# Changing a helical minibinder against a HEAT repeat protein

Target, a HEAT repeat domain-containing protein from Alphaproteobacteria: MKHTTDIRVLLRHINRASEFLRWLQADGDHLIASAYLLGGPNWAQRARSVVKAAREGRDLSARRVALKGLQHLLHLDLVQDLKSQEALCFARLHPDDPRADVARQCAEAMSRGVRALEALRLVGIKGSA

Starting design, a 63-residue minibinder: AIEVLERQEKKYKAAIKKLEKELEKEKASPDGQPNYIKWLEFKIKLNKAALKDARDLREALEA

Predicted complex (target, then binder):
Amino acid sequence: MKHTTDIRVLLRHINRASEFLRWLQADGDHLIASAYLLGGPNWAQRARSVVKAAREGRDLSARRVALKGLQHLLHLDLVQDLKSQEALCFARLHPDDPRADVARQCAEAMSRGVRALEALRLVGIKGSA
Amino acid sequence: AIEVLERQEKKYKAAIKKLEKELEKEKASPDGQPNYIKWLEFKIKLNKAALKDARDLREALEA
Repeated sequence: MKHTTDIRVLLRHINRASEFLRWLQADGDHLIASAYLLGGPNWAQRARSVVKAAREGRDLSARRVALKGLQHLLHLDLVQDLKSQEALCFARLHPDDPRADVARQCAEAMSRGVRALEALRLVGIKGSA
Repeated sequence: AIEVLERQEKKYKAAIKKLEKELEKEKASPDGQPNYIKWLEFKIKLNKAALKDARDLREALEA
């Protein structure tokens, strides 16, 4: 029966967005360090801006572009061109380096959190129509 | 929202297919890099999770 919206999917994304905010507040230094390792000081500064916003309780939706950029850096989308500056930074990251595990954990957290924020925004757009 | 989610699903499916092809190519190469293989596998994992989330939300909105 398809006449009832399954609110549990929406609640899942609400919970993930809250968890993402808490993660940025508590473990944001891991994101900053991972952004530095994979993308250098410019990406680290973008991560610092996001973490500062989270710690100050500011609306993360206003940081959507920075969040998407950091997600792509951590997912290695920016290294599809293996000669890019991001790929060269990535090539130095040994697979057994403990910082690689931290970076992958940050990538999972960013992926889940950014998707949750986008899902909530899409629901708001549909609801306004 | 449903149309956006449908486009996202197609995008994730295409990304998975491209990444799986690249992974097989890297595994078959005698110069294949273990770190790159590991990150390709990780990217596939994340795209599959994204696809599932997009599909689940679209289905919930269509219900």

The binder lay with its second helix across a mostly helical site. At one end, target Leu76, Phe90, Pro95 and Ala103 offered a nonpolar surface. The middle was polar, with target His75, Glu108 and Ser111 leading to a basic cluster of Arg12, Arg16 and Arg115. Target Val9, Ala119 and Leu122 formed another nonpolar patch at the far end, where the binder's first helix also touched down. All complexes were predicted, and effects on binding were estimated from those models, not measured.

## Ala1Arg and Ala60Gly

Binder Ala1, at the amino terminus, rested on target Leu122, while Ala60, late in the second helix, lay against target Val9. Changing them to arginine and glycine lowered predicted affinity.

Arg1 hydrogen-bonded to the backbone of target Leu122 and reached Val123, but Gly60 only grazed the target, and binder Asp53 lost its packing against target His13. Glycine may have cost both nonpolar contact and helix stability, although the two changes were not separated. Neither was kept.

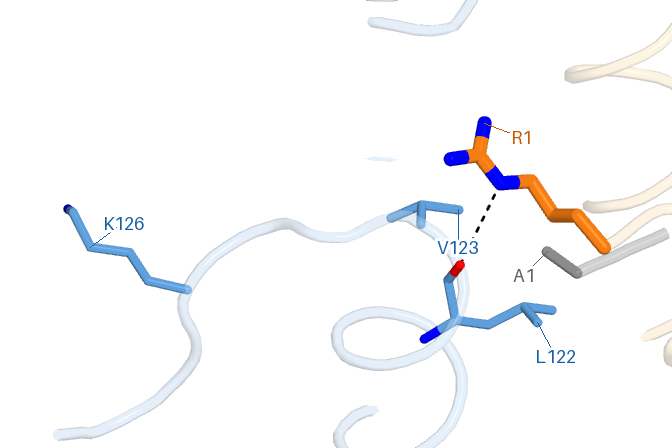
Ala1Arg beside target Leu122, Val123 and Lys126, with the old side chain in gray, the new one in orange and target residues in blue. These views use one predicted model apiece and draw its polar contacts as dashes; the text follows the consensus of the predictions, so the two can differ.

## Ile2Thr

Ile2, in the binder's first helix, had no lasting contact with the target. With threonine there, predicted affinity was about the same. Thr2 found no partner either, and a salt bridge that appeared between binder Lys38 and target Asp96 brought no evident benefit. The starting design remained the best design so far.

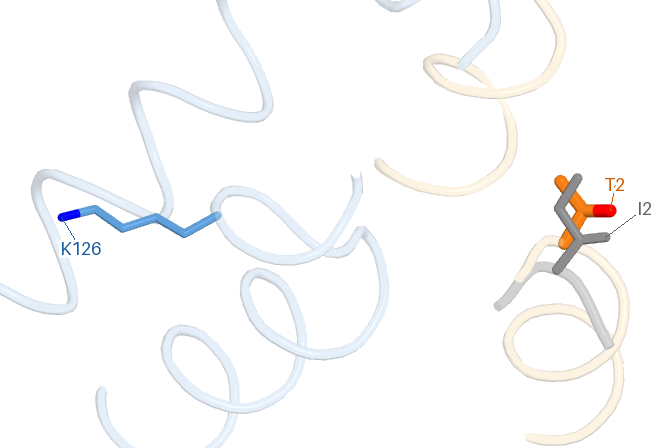
Ile2Thr, shown with target Lys126.

## Leu57Ser

This variant put serine in place of binder Leu57, which packed from the second helix against target Val9 and Ala119. Predicted affinity was far lower.

Ser57 formed a hydrogen bond to target His13 but gave up the leucine's packing. Binder Ala1 also came away from target Leu122, and binder Asp53 from target His13. A small hydroxyl group probably could not make up for a large side chain covering this nonpolar patch, and Leu57 stayed.

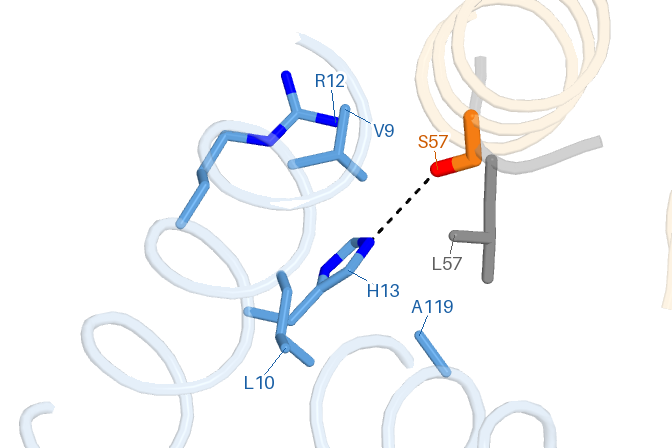
Leu57Ser among target Val9, Leu10, His13 and Ala119.

## Asp53Glu and Ala63Arg

Binder Asp53, in the second helix, leaned on target His13 and formed salt bridges with Arg16 and Arg115. The binder's terminal Ala63 touched target Lys2. Glutamate and arginine at these positions gave a much lower predicted affinity, and both were dropped.

Glu53 kept the salt bridges but not the His13 contact, and binder Asp56 lost its bridge to target Arg12. Arg63 merely brushed target Met1 and Lys2. The longer acid may have fitted the charged network poorly, or the added positive charge may have been unwelcome near a basic surface.

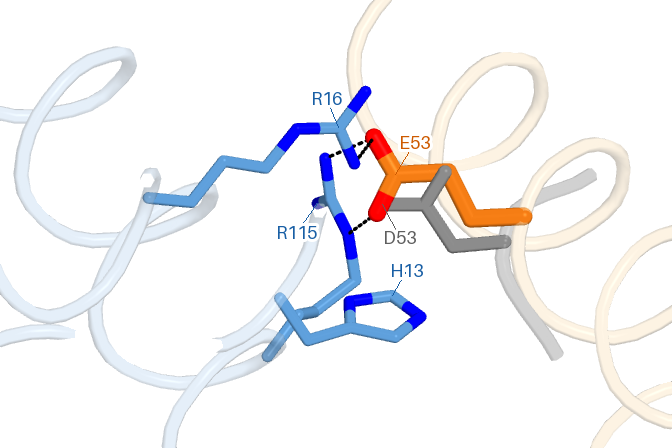
Asp53Glu facing target His13, Arg16 and Arg115.

## Lys18Gln

Lys18 sat in the binder's first helix without a steady target partner. Its replacement by glutamine left predicted affinity essentially unchanged. Gln18 was no more engaged, suggesting that this charge mattered little to the interface. The change was not carried forward.

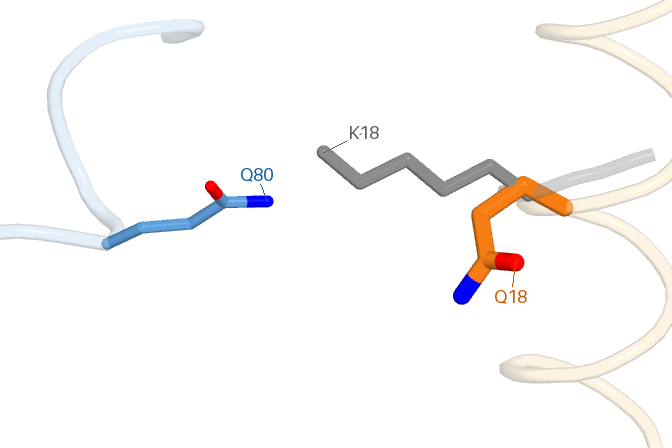
Lys18Gln, shown with target Gln80.

## Ala50Glu

Binder Ala50, whose methyl group met target Arg115 from the second helix, became glutamate. Predicted affinity fell sharply.

Glu50 nevertheless made a salt bridge with target Arg115 and hydrogen bonds to Gln71 and Ser111. Nearby, binder Asp53 shifted its packing from target His13 to Arg115. The added bonds did not explain the loss, but crowding or the cost of stripping water from a carboxylate might have. Alanine was retained.

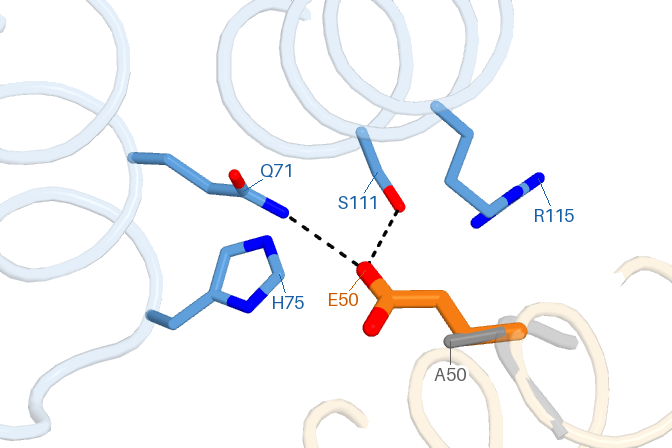
Ala50Glu with target Gln71, His75, Ser111 and Arg115.

## Glu62Asp

At the end of the binder's second helix, Glu62 made no consistent target contact. Shortening it to aspartate made little difference to predicted affinity. Asp62 kept the charge and only skimmed target Lys2, as might be expected at the rim of an interface. It was not adopted.

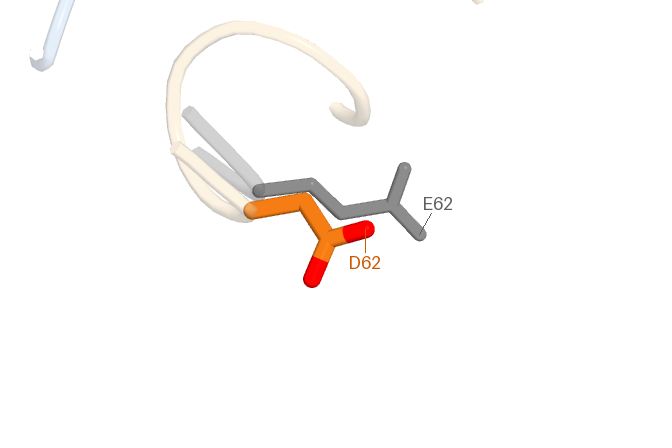
Glu62Asp, with no target residue near enough to be drawn.

## Ala49Leu

Leucine replaced binder Ala49, a second-helix residue in glancing contact with target Arg115. Predicted affinity held about level. Leu49 touched that arginine just as lightly, so its extra bulk probably pointed mostly away from the target. The starting design was still the best design so far.

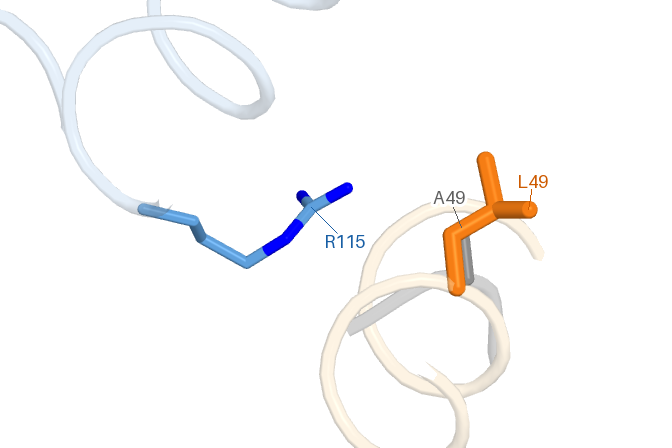
Ala49Leu near target Arg115.

## Asn35Gln and Ala50Gly

Binder Asn35, early in the second helix, packed against target Phe90 and Pro95 and hydrogen-bonded to the backbone of Leu93. It became glutamine, while binder Ala50, against target Arg115, became glycine. The variant had much the same predicted affinity and was set aside.

Gln35 preserved the backbone bond and lay on target Leu93 and Pro95. Gly50 hardly reached target Arg115, and binder Lys43 lost its packing on target His75. Both changes seemed tolerated, though opposing effects could have cancelled.

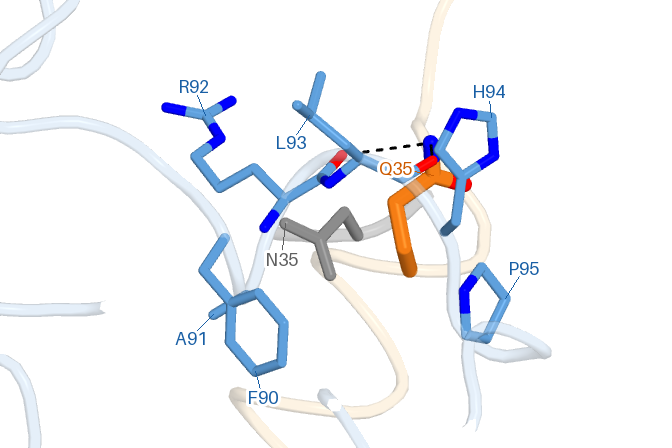
Asn35Gln beside target Phe90, Leu93, His94 and Pro95.

## Leu46Ser

Binder Leu46, midway along the second helix, lay against target His75 and Glu108. Predicted affinity was higher with serine in its place.

Ser46 hydrogen-bonded to target Ser111. Binder Trp39 gained a hydrogen bond to the backbone of target Leu74 and packing against Ala100, and binder Asn35 bonded to the backbone of target His94. Binder Lys38 lost its bond to target Pro95, and binder Phe42 its contact with target Arg104. A small polar residue probably suited this polar stretch and may have let the tryptophan settle more closely. This variant became the best design so far.

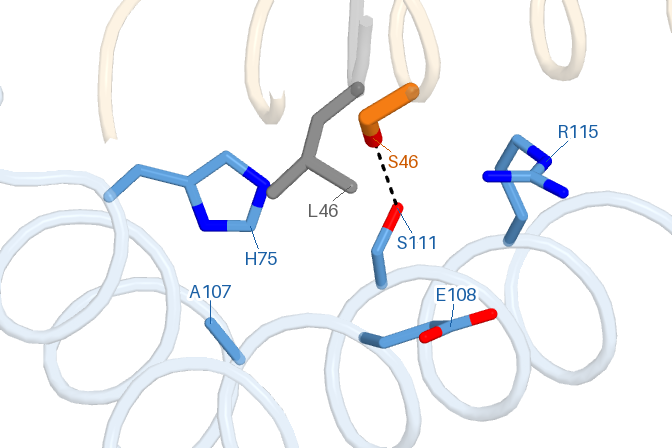
Leu46Ser with target His75, Glu108 and Ser111.

## Asn35Leu and Tyr36Met

In the Ser46 design, binder Asn35 touched target Phe90 and Pro95 and bonded to the backbone of His94, while binder Tyr36 also rested on that phenylalanine. Changing the pair to leucine and methionine raised predicted affinity.

Leu35 gave up the hydrogen bond but packed against target Phe90, Leu93, Pro95 and Ala100, and binder Met36 kept the contact with Phe90. Fuller coverage of this nonpolar patch was a plausible reason, although neither change could be credited alone. Both were carried forward with Ser46.

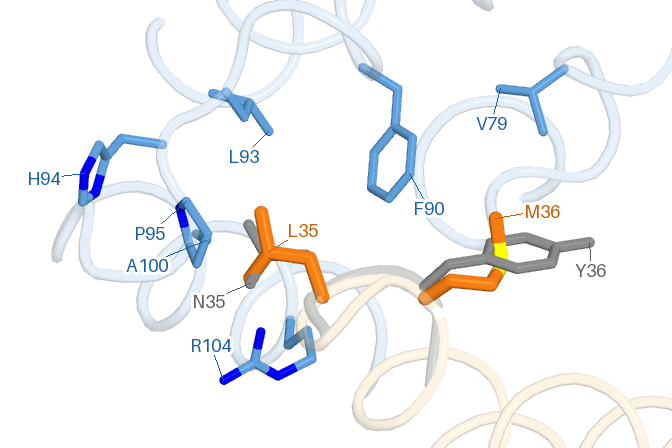
Asn35Leu and Tyr36Met with target Phe90, Leu93, Pro95 and Ala100.

## Asp53Val and Leu61Glu

Binder Asp53, now packed against target His13 and Arg115 and salt-bridged to Arg16 and Arg115, became valine. Binder Leu61, farther along the helix and without a steady contact, became glutamate. Predicted affinity was far lower, and the variant was discarded.

The binder could not be placed reliably, so no new contacts could be read. Removing an acid from between the target's arginines was a likely cause, but Glu61 could also have contributed.

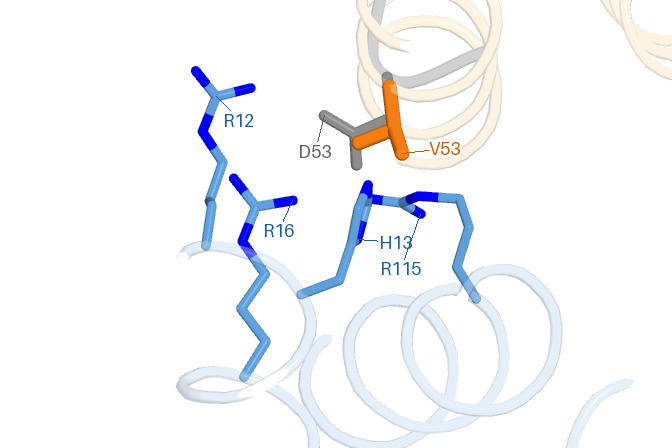
Asp53Val, overlaid on the earlier design's pose, with target Arg12, His13, Arg16 and Arg115.

## Ala50Ile

This variant exchanged binder Ala50, still against target Arg115, for isoleucine. A large drop in predicted affinity followed. Ile50 packed on the same arginine, so the contacts offered no explanation. Taken with the glutamate result, the loss suggested too little room for a bigger side chain, charged or not. The change was rejected.

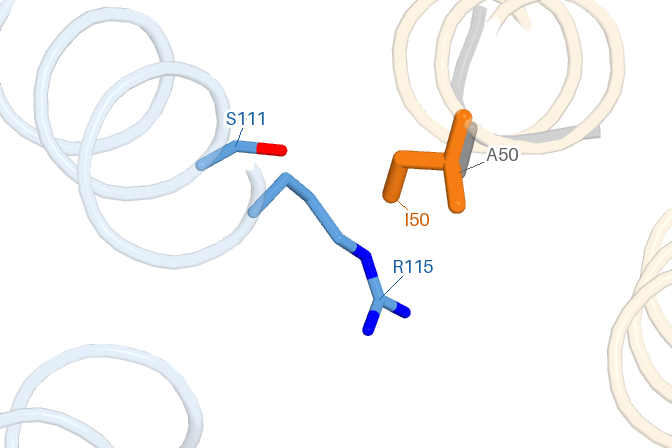
Ala50Ile next to target Ser111 and Arg115.

## Ala50Gly

Glycine, this time alone, removed the methyl group that binder Ala50 placed on target Arg115. Predicted affinity scarcely moved. Gly50 made only faint contact with the arginine, which implied that being small mattered more here than the methyl's packing. The best design so far kept alanine.

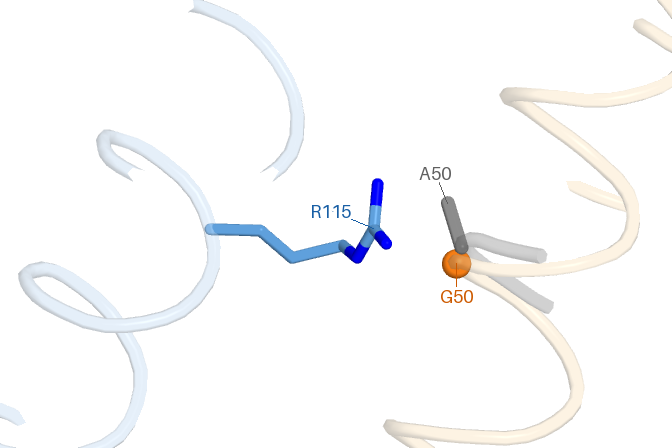
Ala50Gly opposite target Arg115.

## Ala50Asp

Aspartate took the place of binder Ala50 against target Arg115. Predicted affinity came out lower, and the change was not kept.

Asp50 packed on the arginine and formed a salt bridge with it, but binder Ser46 lost its hydrogen bond to target Ser111, and binder Ala60 its contact with target Asp6. Even a short acid may have nudged the helix enough to outweigh the charge pairing.

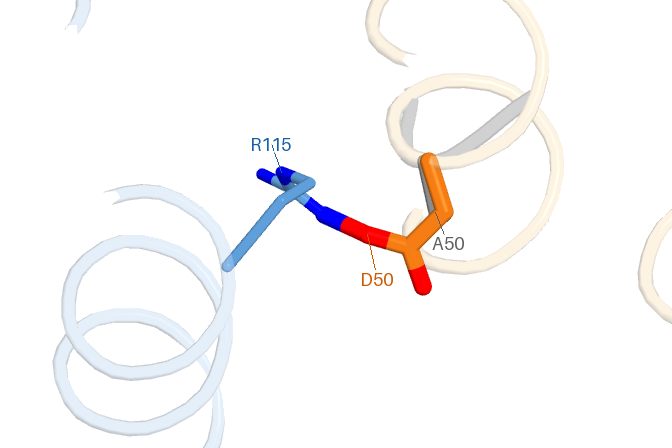
Ala50Asp beside target Arg115.

## Glu62Thr

Binder Glu62, still without a regular target partner, was changed to threonine. The predicted affinity was comparable to that of the best design so far. Like aspartate earlier, Thr62 just grazed target Lys2, so neither length nor charge appeared important here. Glutamate stayed.

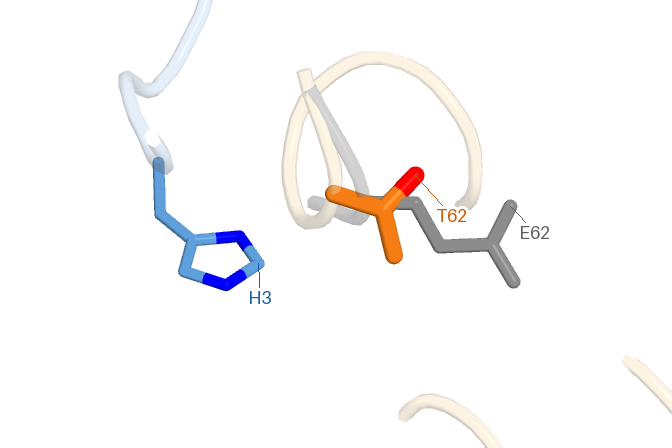
Glu62Thr, shown with target His3.

## Phe42Leu

Binder Phe42, a helical turn from Ser46, packed against target His75, Ala107 and Glu108. Leucine at this position gave a higher predicted affinity.

Leu42 held those contacts and added target Arg104. Binder Trp39 reached target Leu38, binder Lys43 hydrogen-bonded to the backbone of target Leu76, and binder Lys45 formed a salt bridge with target Glu108. In exchange, binder Pro34 and Leu35 left target Pro95 and Ala100, respectively, and binder Ser46 lost its bond to target Ser111. The smaller nonpolar side chain probably filled the space while letting its neighbors fit better. The change was kept.

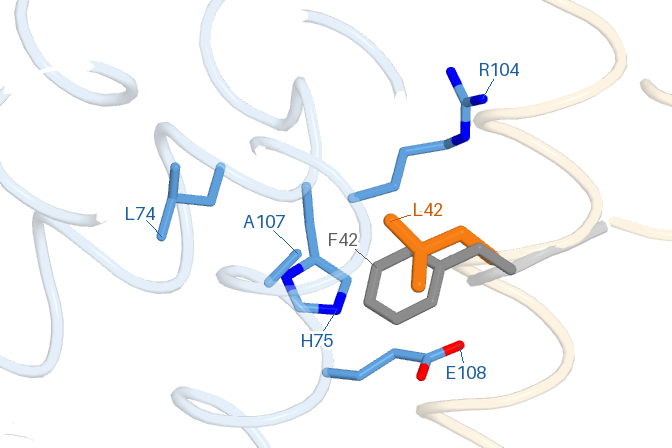
Phe42Leu among target His75, Arg104, Ala107 and Glu108.

## The design with Asn35Leu, Tyr36Met, Phe42Leu and Leu46Ser

The best design overall carried these four changes, all in the second helix. Its predicted affinity was far higher than that of the start, and its interface was modelled with confidence.

Final sequence: AIEVLERQEKKYKAAIKKLEKELEKEKASPDGQPLMIKWLELKIKSNKAALKDARDLREALEA

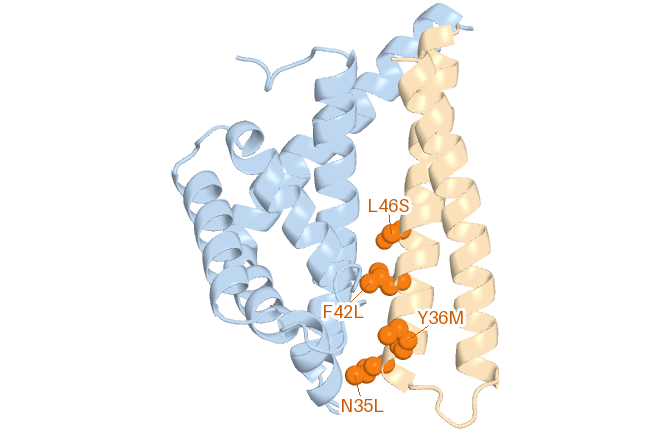
The whole final complex, with the target in pale blue, the binder in pale orange and the changed side chains as orange spheres.

## What this target wants from a binder

The predictions favored a helix with nonpolar contacts at both ends. Around target Phe90, Leu93 and Pro95, they favored binder Leu35 and Met36, tested as a pair. Binder Trp39, never varied, appeared to anchor this end between target Leu76, Phe90 and Arg104. At the other end, they favored a large nonpolar residue at binder position 57, against target Val9 and Ala119.

In the middle, the models preferred less bulk: leucine over phenylalanine at binder position 42, alanine or glycine at 50, and serine over leucine at 46, where it finally hydrogen-bonded to target His75. Complementary charges lined this stretch, with binder Asp53 meeting target Arg16 and Arg115, and binder Lys43, Lys45 and Asp56 meeting target Asp77, Glu108 and Arg12, respectively. Of these binder residues, only Asp53 was varied, always alongside another change, and both variants had far lower predicted affinity.

The predictions argued against larger residues at binder position 50 and against serine at 57, even when these added salt bridges or hydrogen bonds. They also disfavored Ala1Arg together with Ala60Gly. The changes tried at peripheral binder positions 2, 18, 49 and 62 left predicted affinity about where it was.